Scientist: The target is cytidine deaminase, or possibly one domain of it: MKTAEMLRIAREVSENAYSPYSKVRVAAVLYGEDGVYTGVNVENASFGLTVCAERIAVFKAISEGKRKFAKMLIYSPNLLPYPCGACRQVLAEFFSEDFEIIVTNGIEEEKFTLGELLPFNFKL

The starting design is a 76-residue minibinder: SLDSRIASYNYALVHLAGDAGQPHEVIAILKAYNDQDNPRDRIRVLRDGLRRFPGLDPPVREAIERIIDLLEEQLA

Folding the sequences together gives this model.
Amino acid sequence: MKTAEMLRIAREVSENAYSPYSKVRVAAVLYGEDGVYTGVNVENASFGLTVCAERIAVFKAISEGKRKFAKMLIYSPNLLPYPCGACRQVLAEFFSEDFEIIVTNGIEEEKFTLGELLPFNFKL
Amino acid sequence: SLDSRIASYNYALVHLAGDAGQPHEVIAILKAYNDQDNPRDRIRVLRDGLRRFPGLDPPVREAIERIIDLLEEQLA
């Protein structure tokens, strides 16, 4: 799937984000062997139960028995949505260091591997 | 941009407050912040929040102070 199509999907689903506290909308589009899985950030009043868009997309795909994935696009209209440390750790459970992650605000685009986002802190 | 950097701290603040176990304090601050439209009033509300809640965990307090600094840059 091309980046432009993933971005179109991400823009559409980002309107479903639940972010009354930060006012930041984030969408994730996970492309894999049998399709596309989407997620949006869902904030919670406890804050600690907040779930990022990346985790929702991955957990939906895993819960449907999918195991092979090619790439993820993460979009926000508000910022360049680099995944947080907790989300990077969740992605590392299922994806290799070579897994491609695209981060965009719709104007700027940055591409990483998962390995580039997980610095030496894992190697202890 | 300054707006993108402020958004980054607002996004981080939700996670930092959760880690610190201080959701009630930060909800009060963020609700007052989100009710304002202009940087000057937002700065006032954030400073009031820091005074009202002197026991905020250091990363939470620091994130709020960075938002204030960025809003002051917008006014300059």

How does it sit?

Colleague: All structures and outcomes here, whether gains, losses or ties, are computed rather than measured. Two binder helices lie against a site made mostly of loops. On helix 1, Ala7 meets target Asn78, Tyr11 covers target Val24 and Val26, and Val14 nestles among target Tyr21, Ser22, Glu43, Phe47 and Thr50. Helix 2 runs along target Phe47 and Tyr21, with binder Asn34 hydrogen-bonding to the Tyr21 backbone.

Scientist: The first trial is Y11S/G18L. Binder Tyr11 covers those target valines, while Gly18 skims target Ser46, Phe47 and Gly48. What happens?

Colleague: The pair is expected to hurt badly, leaving no reliable pose. Serine probably uncovers the valines, and leucine may crowd the target, but their effects can't be separated.

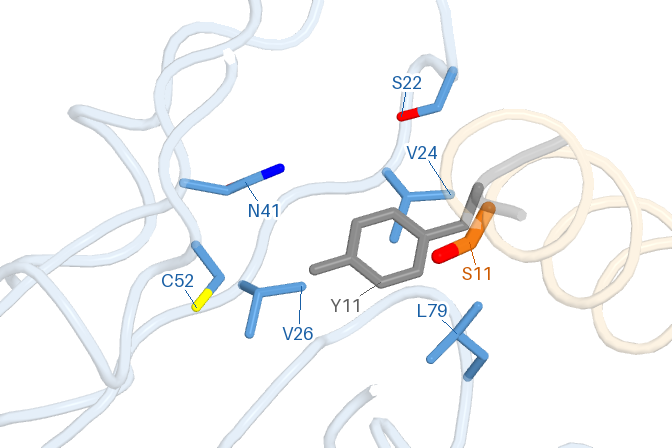
Y11S near target Val24 and Val26, with the old side chain gray, the new one orange and target residues blue. Dashes in these pictures mark polar contacts in a single prediction; only those that persist from model to model count as bonds in the text.

Scientist: What about A17M/G18V? Binder Ala17 rests on target Phe47, with Gly18 close by.

Colleague: That is predicted to be strongly deleterious, with no convincing placement. Both side chains grow, so space beside the target ring may be limited.

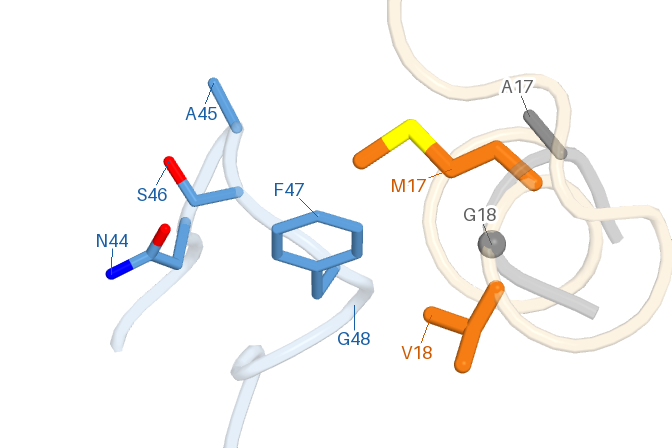
G18V and A17M beside target Ser46, Phe47 and Gly48.

Scientist: Next is S4Y/A7N/V14L/H15Q. Binder Ser4 and Ala7 lie by target Asn78, Val14 occupies its niche, and His15 grazes target Thr50.

Colleague: By the model, this variant is far less likely to bind, and its position is uncertain. Leucine may fit the niche poorly, though any of these edits could be responsible.

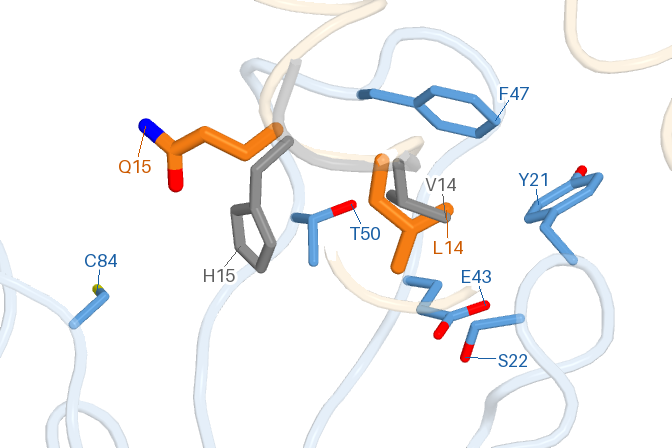
V14L and H15Q near target Ser22, Glu43, Phe47 and Thr50.

Scientist: And N10L/P23D? Binder Asn10 hardly reaches target Ser22, and Pro23 leans on target Ser46 and Phe47.

Colleague: This is expected to enhance affinity, and it becomes the current lead. Leu10 settles against Ser22, while Asp23 keeps proline's contacts and hydrogen-bonds to the Phe47 backbone. Binder Ala7 also gains target Leu79, and binder Asn34 bonds to the target Pro20 backbone, although Val14 loses target Tyr21. Added packing and hydrogen bonding plausibly share the credit.

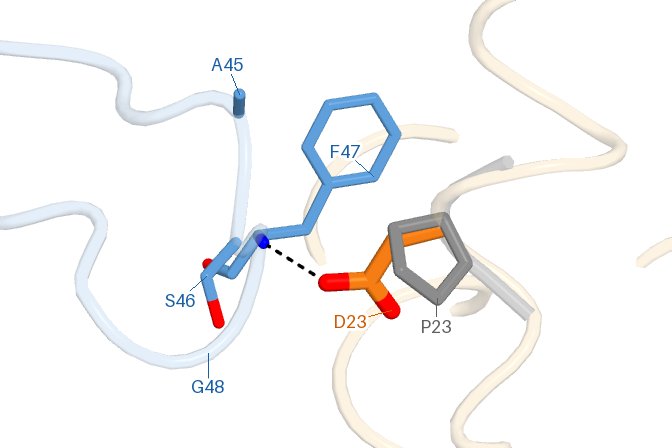
P23D beside target Ala45, Ser46, Phe47 and Gly48.

Scientist: From that lead, how does Y11K/V14A fare? Binder Tyr11 still covers the target valines, and Val14 touches target Ser22 and Phe47.

Colleague: A steep fall in affinity is predicted, with no dependable pose. Lysine brings charge to a greasy patch and alanine may leave a gap, so either could weaken helix 1's hold.

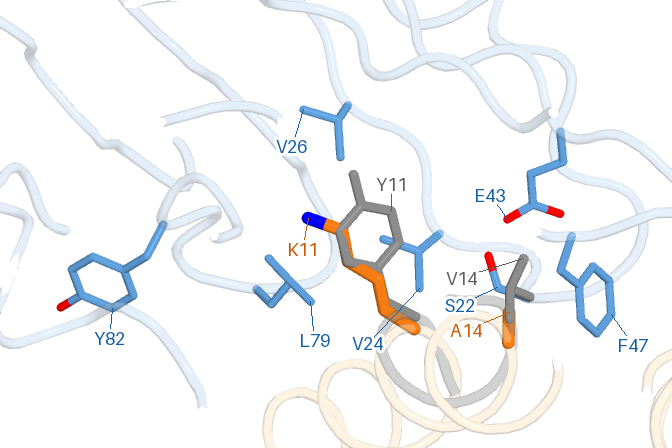
Y11K and V14A near target Val24, Val26, Ser22 and Phe47.

Scientist: Consider L2T/A7V/L10E/V14S. Binder Leu2 and Ala7 contact target Asn78, while Leu10 and Val14 share target Ser22.

Colleague: The set is expected to hurt greatly, and no clear arrangement emerges. Replacing so many hydrophobic side chains with polar ones may cost too much packing.

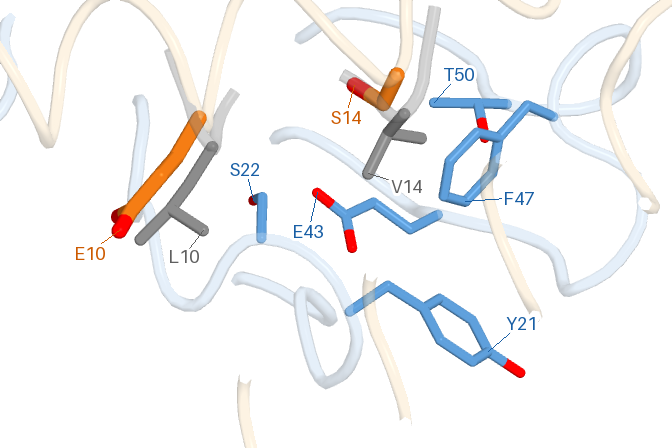
V14S and L10E near target Tyr21, Ser22 and Phe47.

Scientist: What of L10Y/L30A? Binder Leu10 sits against target Ser22, and Leu30 against target Tyr21.

Colleague: Binding is much less likely by the model, which finds no trustworthy pose. Alanine may be too short to cover Tyr21, or the incoming tyrosine may be awkward beside Ser22.

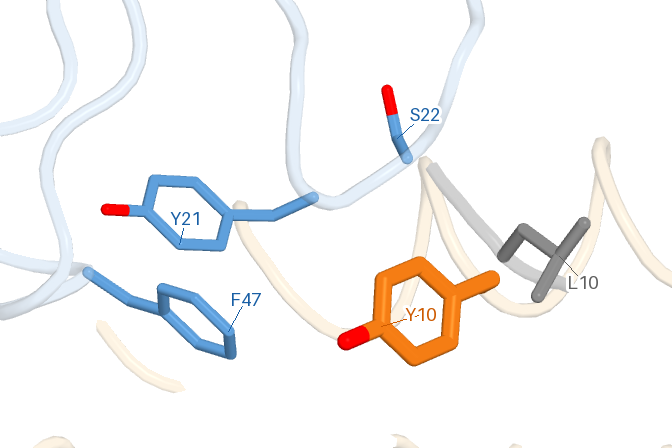
L10Y near target Tyr21, Ser22 and Phe47.

Scientist: S8I/L30H changes that same Tyr21 partner, along with binder Ser8, which brushes target Leu79.

Colleague: It is predicted to be highly deleterious, again without a settled position. Histidine is flatter and more polar than leucine and may suit Tyr21 less, though the isoleucine could also matter.

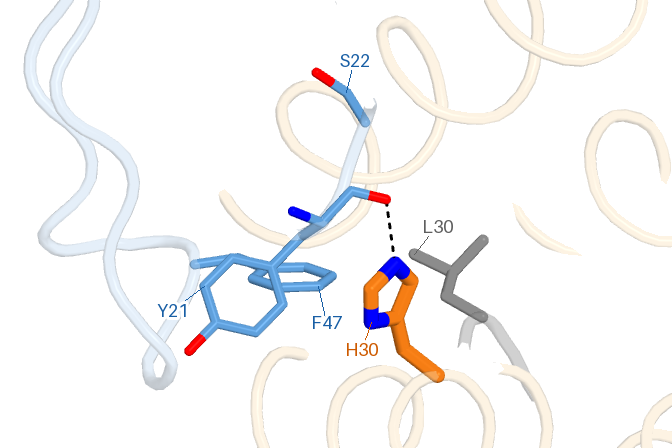
L30H near target Tyr21, Ser22 and Phe47.

Scientist: How about I27V/K31E? Binder Ile27 touches target Tyr21, Ala45 and Phe47, while Lys31 has no lasting target contact.

Colleague: The pair is expected to help and is carried forward as the current lead. Val27 keeps the same partners with a smaller side chain, and Glu31 just reaches Tyr21. A snugger fit or the reversed charge might contribute, but the contacts don't really explain the gain.

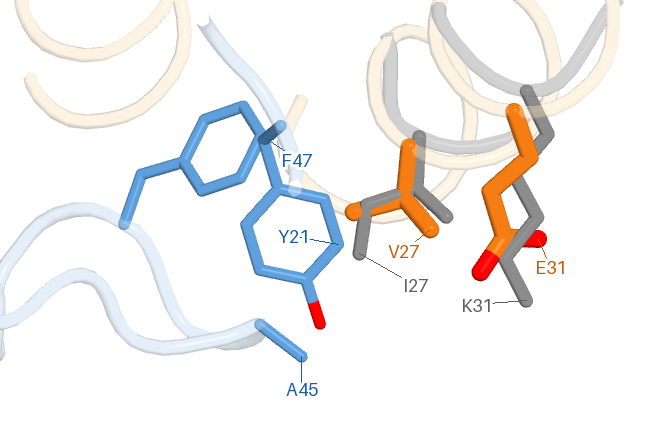
I27V and K31E beside target Tyr21, Ala45 and Phe47.

Scientist: Then comes V14M/I64V. Binder Val14 contacts target Ser22 and Phe47, and Ile64, on helix 4, stays off the target.

Colleague: This is expected to reduce affinity. Met14 additionally reaches target Tyr21, Glu43 and Thr50, but binder Leu10 loses target Ser22, Tyr11 loses target Val26, and Asp23 loses target Ser46. The long side chain may win contacts at its neighbors' expense, although Val64, still away from the target, could affect the fold.

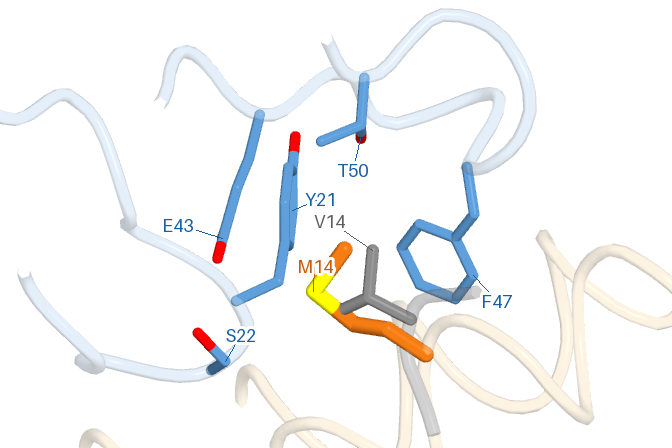
V14M among target Tyr21, Ser22, Glu43, Phe47 and Thr50.

Scientist: What happens with Y11F/V14W/H15Y/A17G? In the lead, binder Tyr11 covers target Val24, Val26 and Leu79, Val14 and Ala17 touch target Phe47, and His15 grazes target Thr50.

Colleague: The combination is predicted to hurt severely and has no reliable pose. Tryptophan may overfill the niche, and glycine can loosen a helix. That leaves the value of Tyr11's hydroxyl unknown.

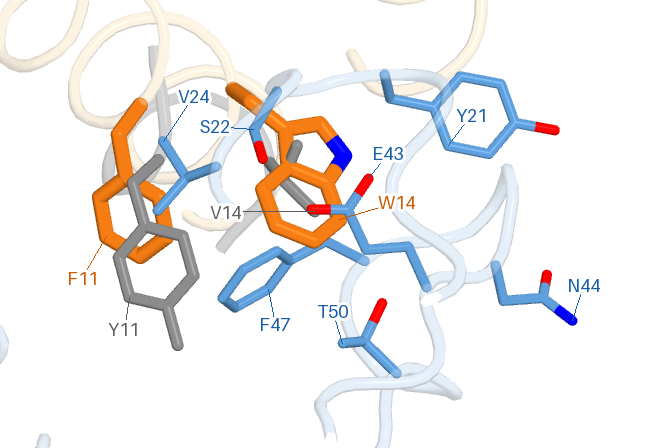
Y11F and V14W near target Ser22, Val24, Glu43 and Phe47.

Scientist: And L13F/L30F? Binder Leu13 only skims target Phe47, while Leu30 rests on target Tyr21.

Colleague: Predicted affinity drops sharply. Phe13 still only skims Phe47, and Phe30 scarcely meets Tyr21. Binder Val14 gains target Tyr21 and Glu43, and His15 hydrogen-bonds to target Asn41, but Ala7 leaves target Asn78 and Ala17 leaves Phe47. The rigid rings seem to shift the binder without packing well themselves.

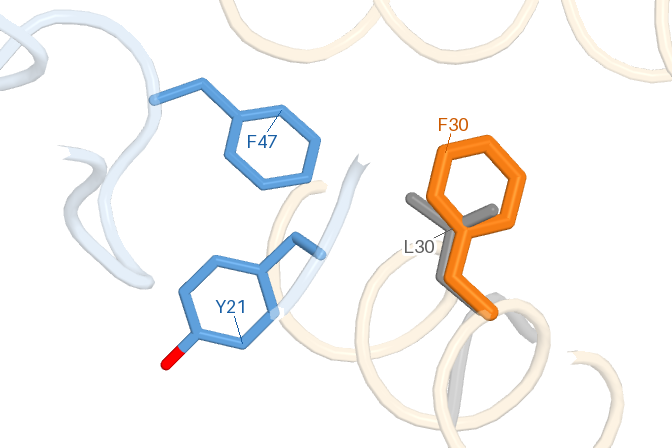
L30F beside target Tyr21 and Phe47.

Scientist: Take L10S/Y11I/L13Y/D23L. Binder Leu10 meets target Ser22, Tyr11 covers the valine patch, Leu13 brushes target Phe47, and Asp23 bonds to that residue's backbone.

Colleague: By the model, this design is far less likely to bind, and its placement is unclear. Leucine's side chain cannot make aspartate's hydrogen bond, and isoleucine offers less surface than tyrosine, so both helices may lose grip.

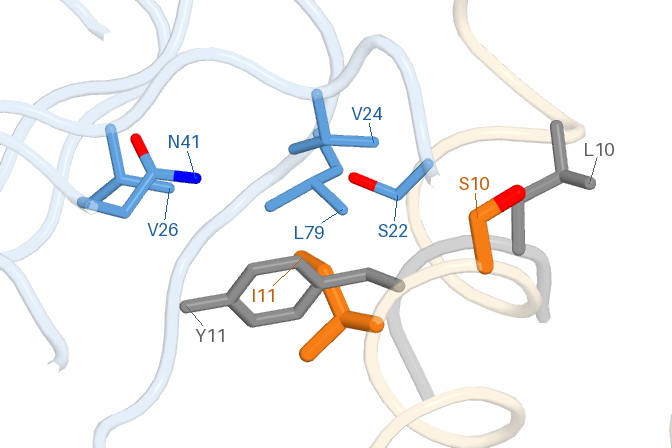
Y11I and L10S laid onto the earlier design's pose, near target Ser22, Val24 and Val26.

Scientist: What about L10R/G18A/N38T/P59A? Binder Leu10 touches target Ser22, Gly18 skims target Phe47 and Gly48, and Asn38 and Pro59 have no steady target contact.

Colleague: It is predicted to be about neutral, so the lead stands. Arg10 lies against Ser22 and hydrogen-bonds to its backbone, and Ala18 now rests on Phe47, but binder Val14 loses Ser22. Those changes may cancel out.

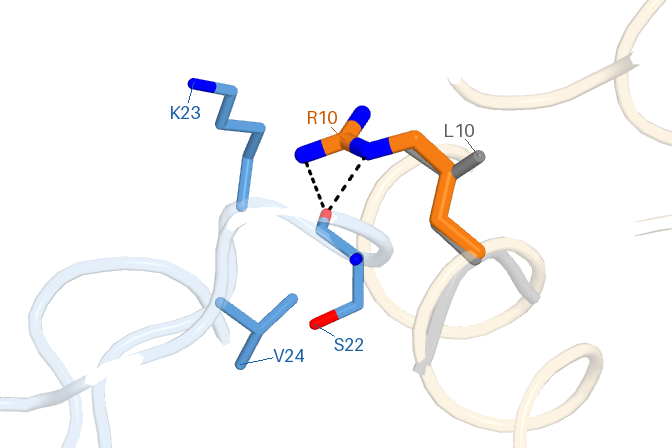
L10R beside target Ser22, Lys23 and Val24.

Scientist: Next is S4D/L13F/V14T/V27A. Binder Ser4 grazes target Asn78 and Leu79, Leu13 skims target Phe47, and Val14 and Val27 both press on that ring.

Colleague: This is expected to reduce affinity greatly, with no credible pose. Threonine adds polarity and alanine removes bulk, possibly weakening the enclosure of Phe47. Phe13 also appeared in an earlier unfavorable pair.

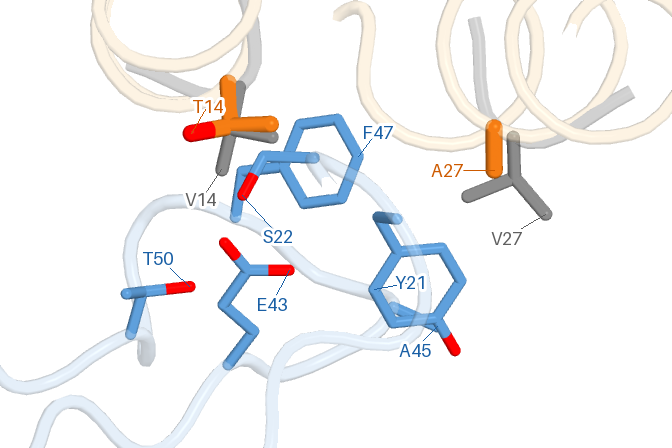
V14T and V27A near target Tyr21, Ala45, Phe47 and Thr50.

Scientist: How does A7Y/L30M do? Binder Ala7 touches target Asn78, and Leu30 touches target Tyr21.

Colleague: It is predicted to be very deleterious, and no firm position emerges. Methionine is a fairly mild replacement, so crowding by tyrosine is a reasonable suspect, though every variant lacking Leu30 has fared poorly.

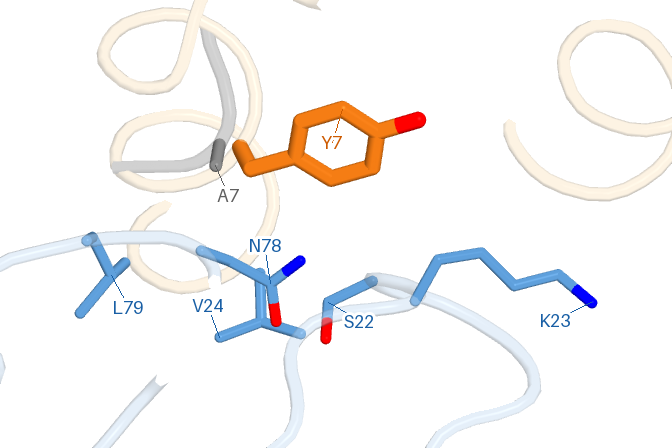
A7Y laid onto the earlier design's pose, near target Asn78 and Leu79.

Scientist: And L10R/A12S/V14I/G18A? Binder Leu10 and Val14 share target Ser22, Val14 also meets target Phe47, Gly18 skims that ring, and Ala12 has no steady contact.

Colleague: This is predicted to be beneficial and becomes the current lead. Arg10 bonds to the Ser22 backbone, Ala18 rests on Phe47, and Ile14 spans target Ser22, Glu43, Phe47 and Thr50, although binder Ala7 loses target Asn78. Since L10R/G18A appeared in a neutral trial, isoleucine's fuller fit is a plausible explanation. However, Ser12, which stays off the target, is also new, and N38T/P59A is absent.

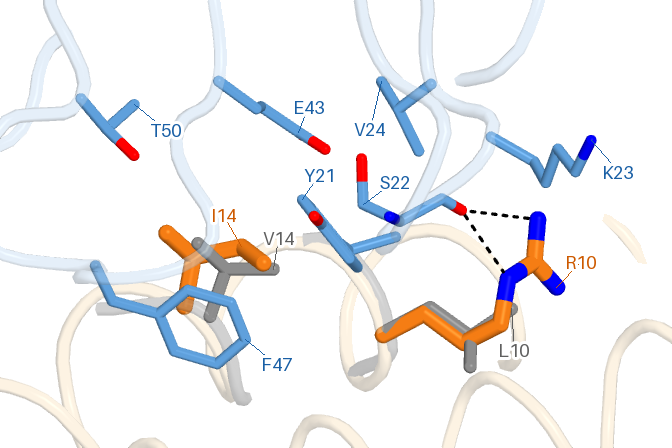
V14I and L10R near target Ser22, Glu43, Phe47 and Thr50.

Scientist: Which design is best overall?

Colleague: That one, which carries N10R/A12S/V14I/G18A/P23D/I27V/K31E. It has a confidently modelled interface and is predicted to be far more likely to bind than the start. Its sequence is: SLDSRIASYRYSLIHLAADAGQDHEVVAILEAYNDQDNPRDRIRVLRDGLRRFPGLDPPVREAIERIIDLLEEQLA

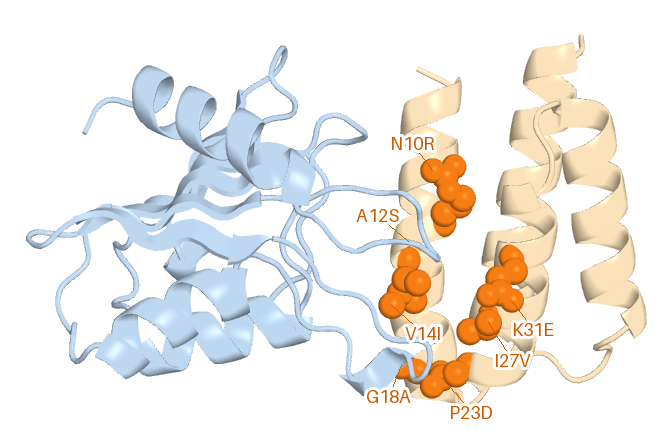
The final complex, with the target pale blue, the binder pale orange and side chains that differ from the start as orange spheres.

Scientist: So what does this target want from a binder?

Colleague: The predictions favor compact hydrophobic side chains around target Phe47, supplied by binder Ile14, Ala17, Ala18, Val26 and Val27. They also favor keeping binder Tyr11 over target Val24, Val26 and Leu79, and binder Leu30 against target Tyr21. Polar side chains suit the exposed target backbone, with binder Arg10 bonding to Ser22, Asp23 to Phe47, and Asn34 to Pro20 and Tyr21.

They disfavor replacing Tyr11 or Leu30, adding bulk at binder positions 7, 17 or 18 beyond alanine, and putting anything tiny, polar or oversized at 14. Shape seems to matter there too, since valine and isoleucine, both branched near the backbone, appear in the leads while leucine and methionine do not. Because every trial combines edits, these preferences remain inferences.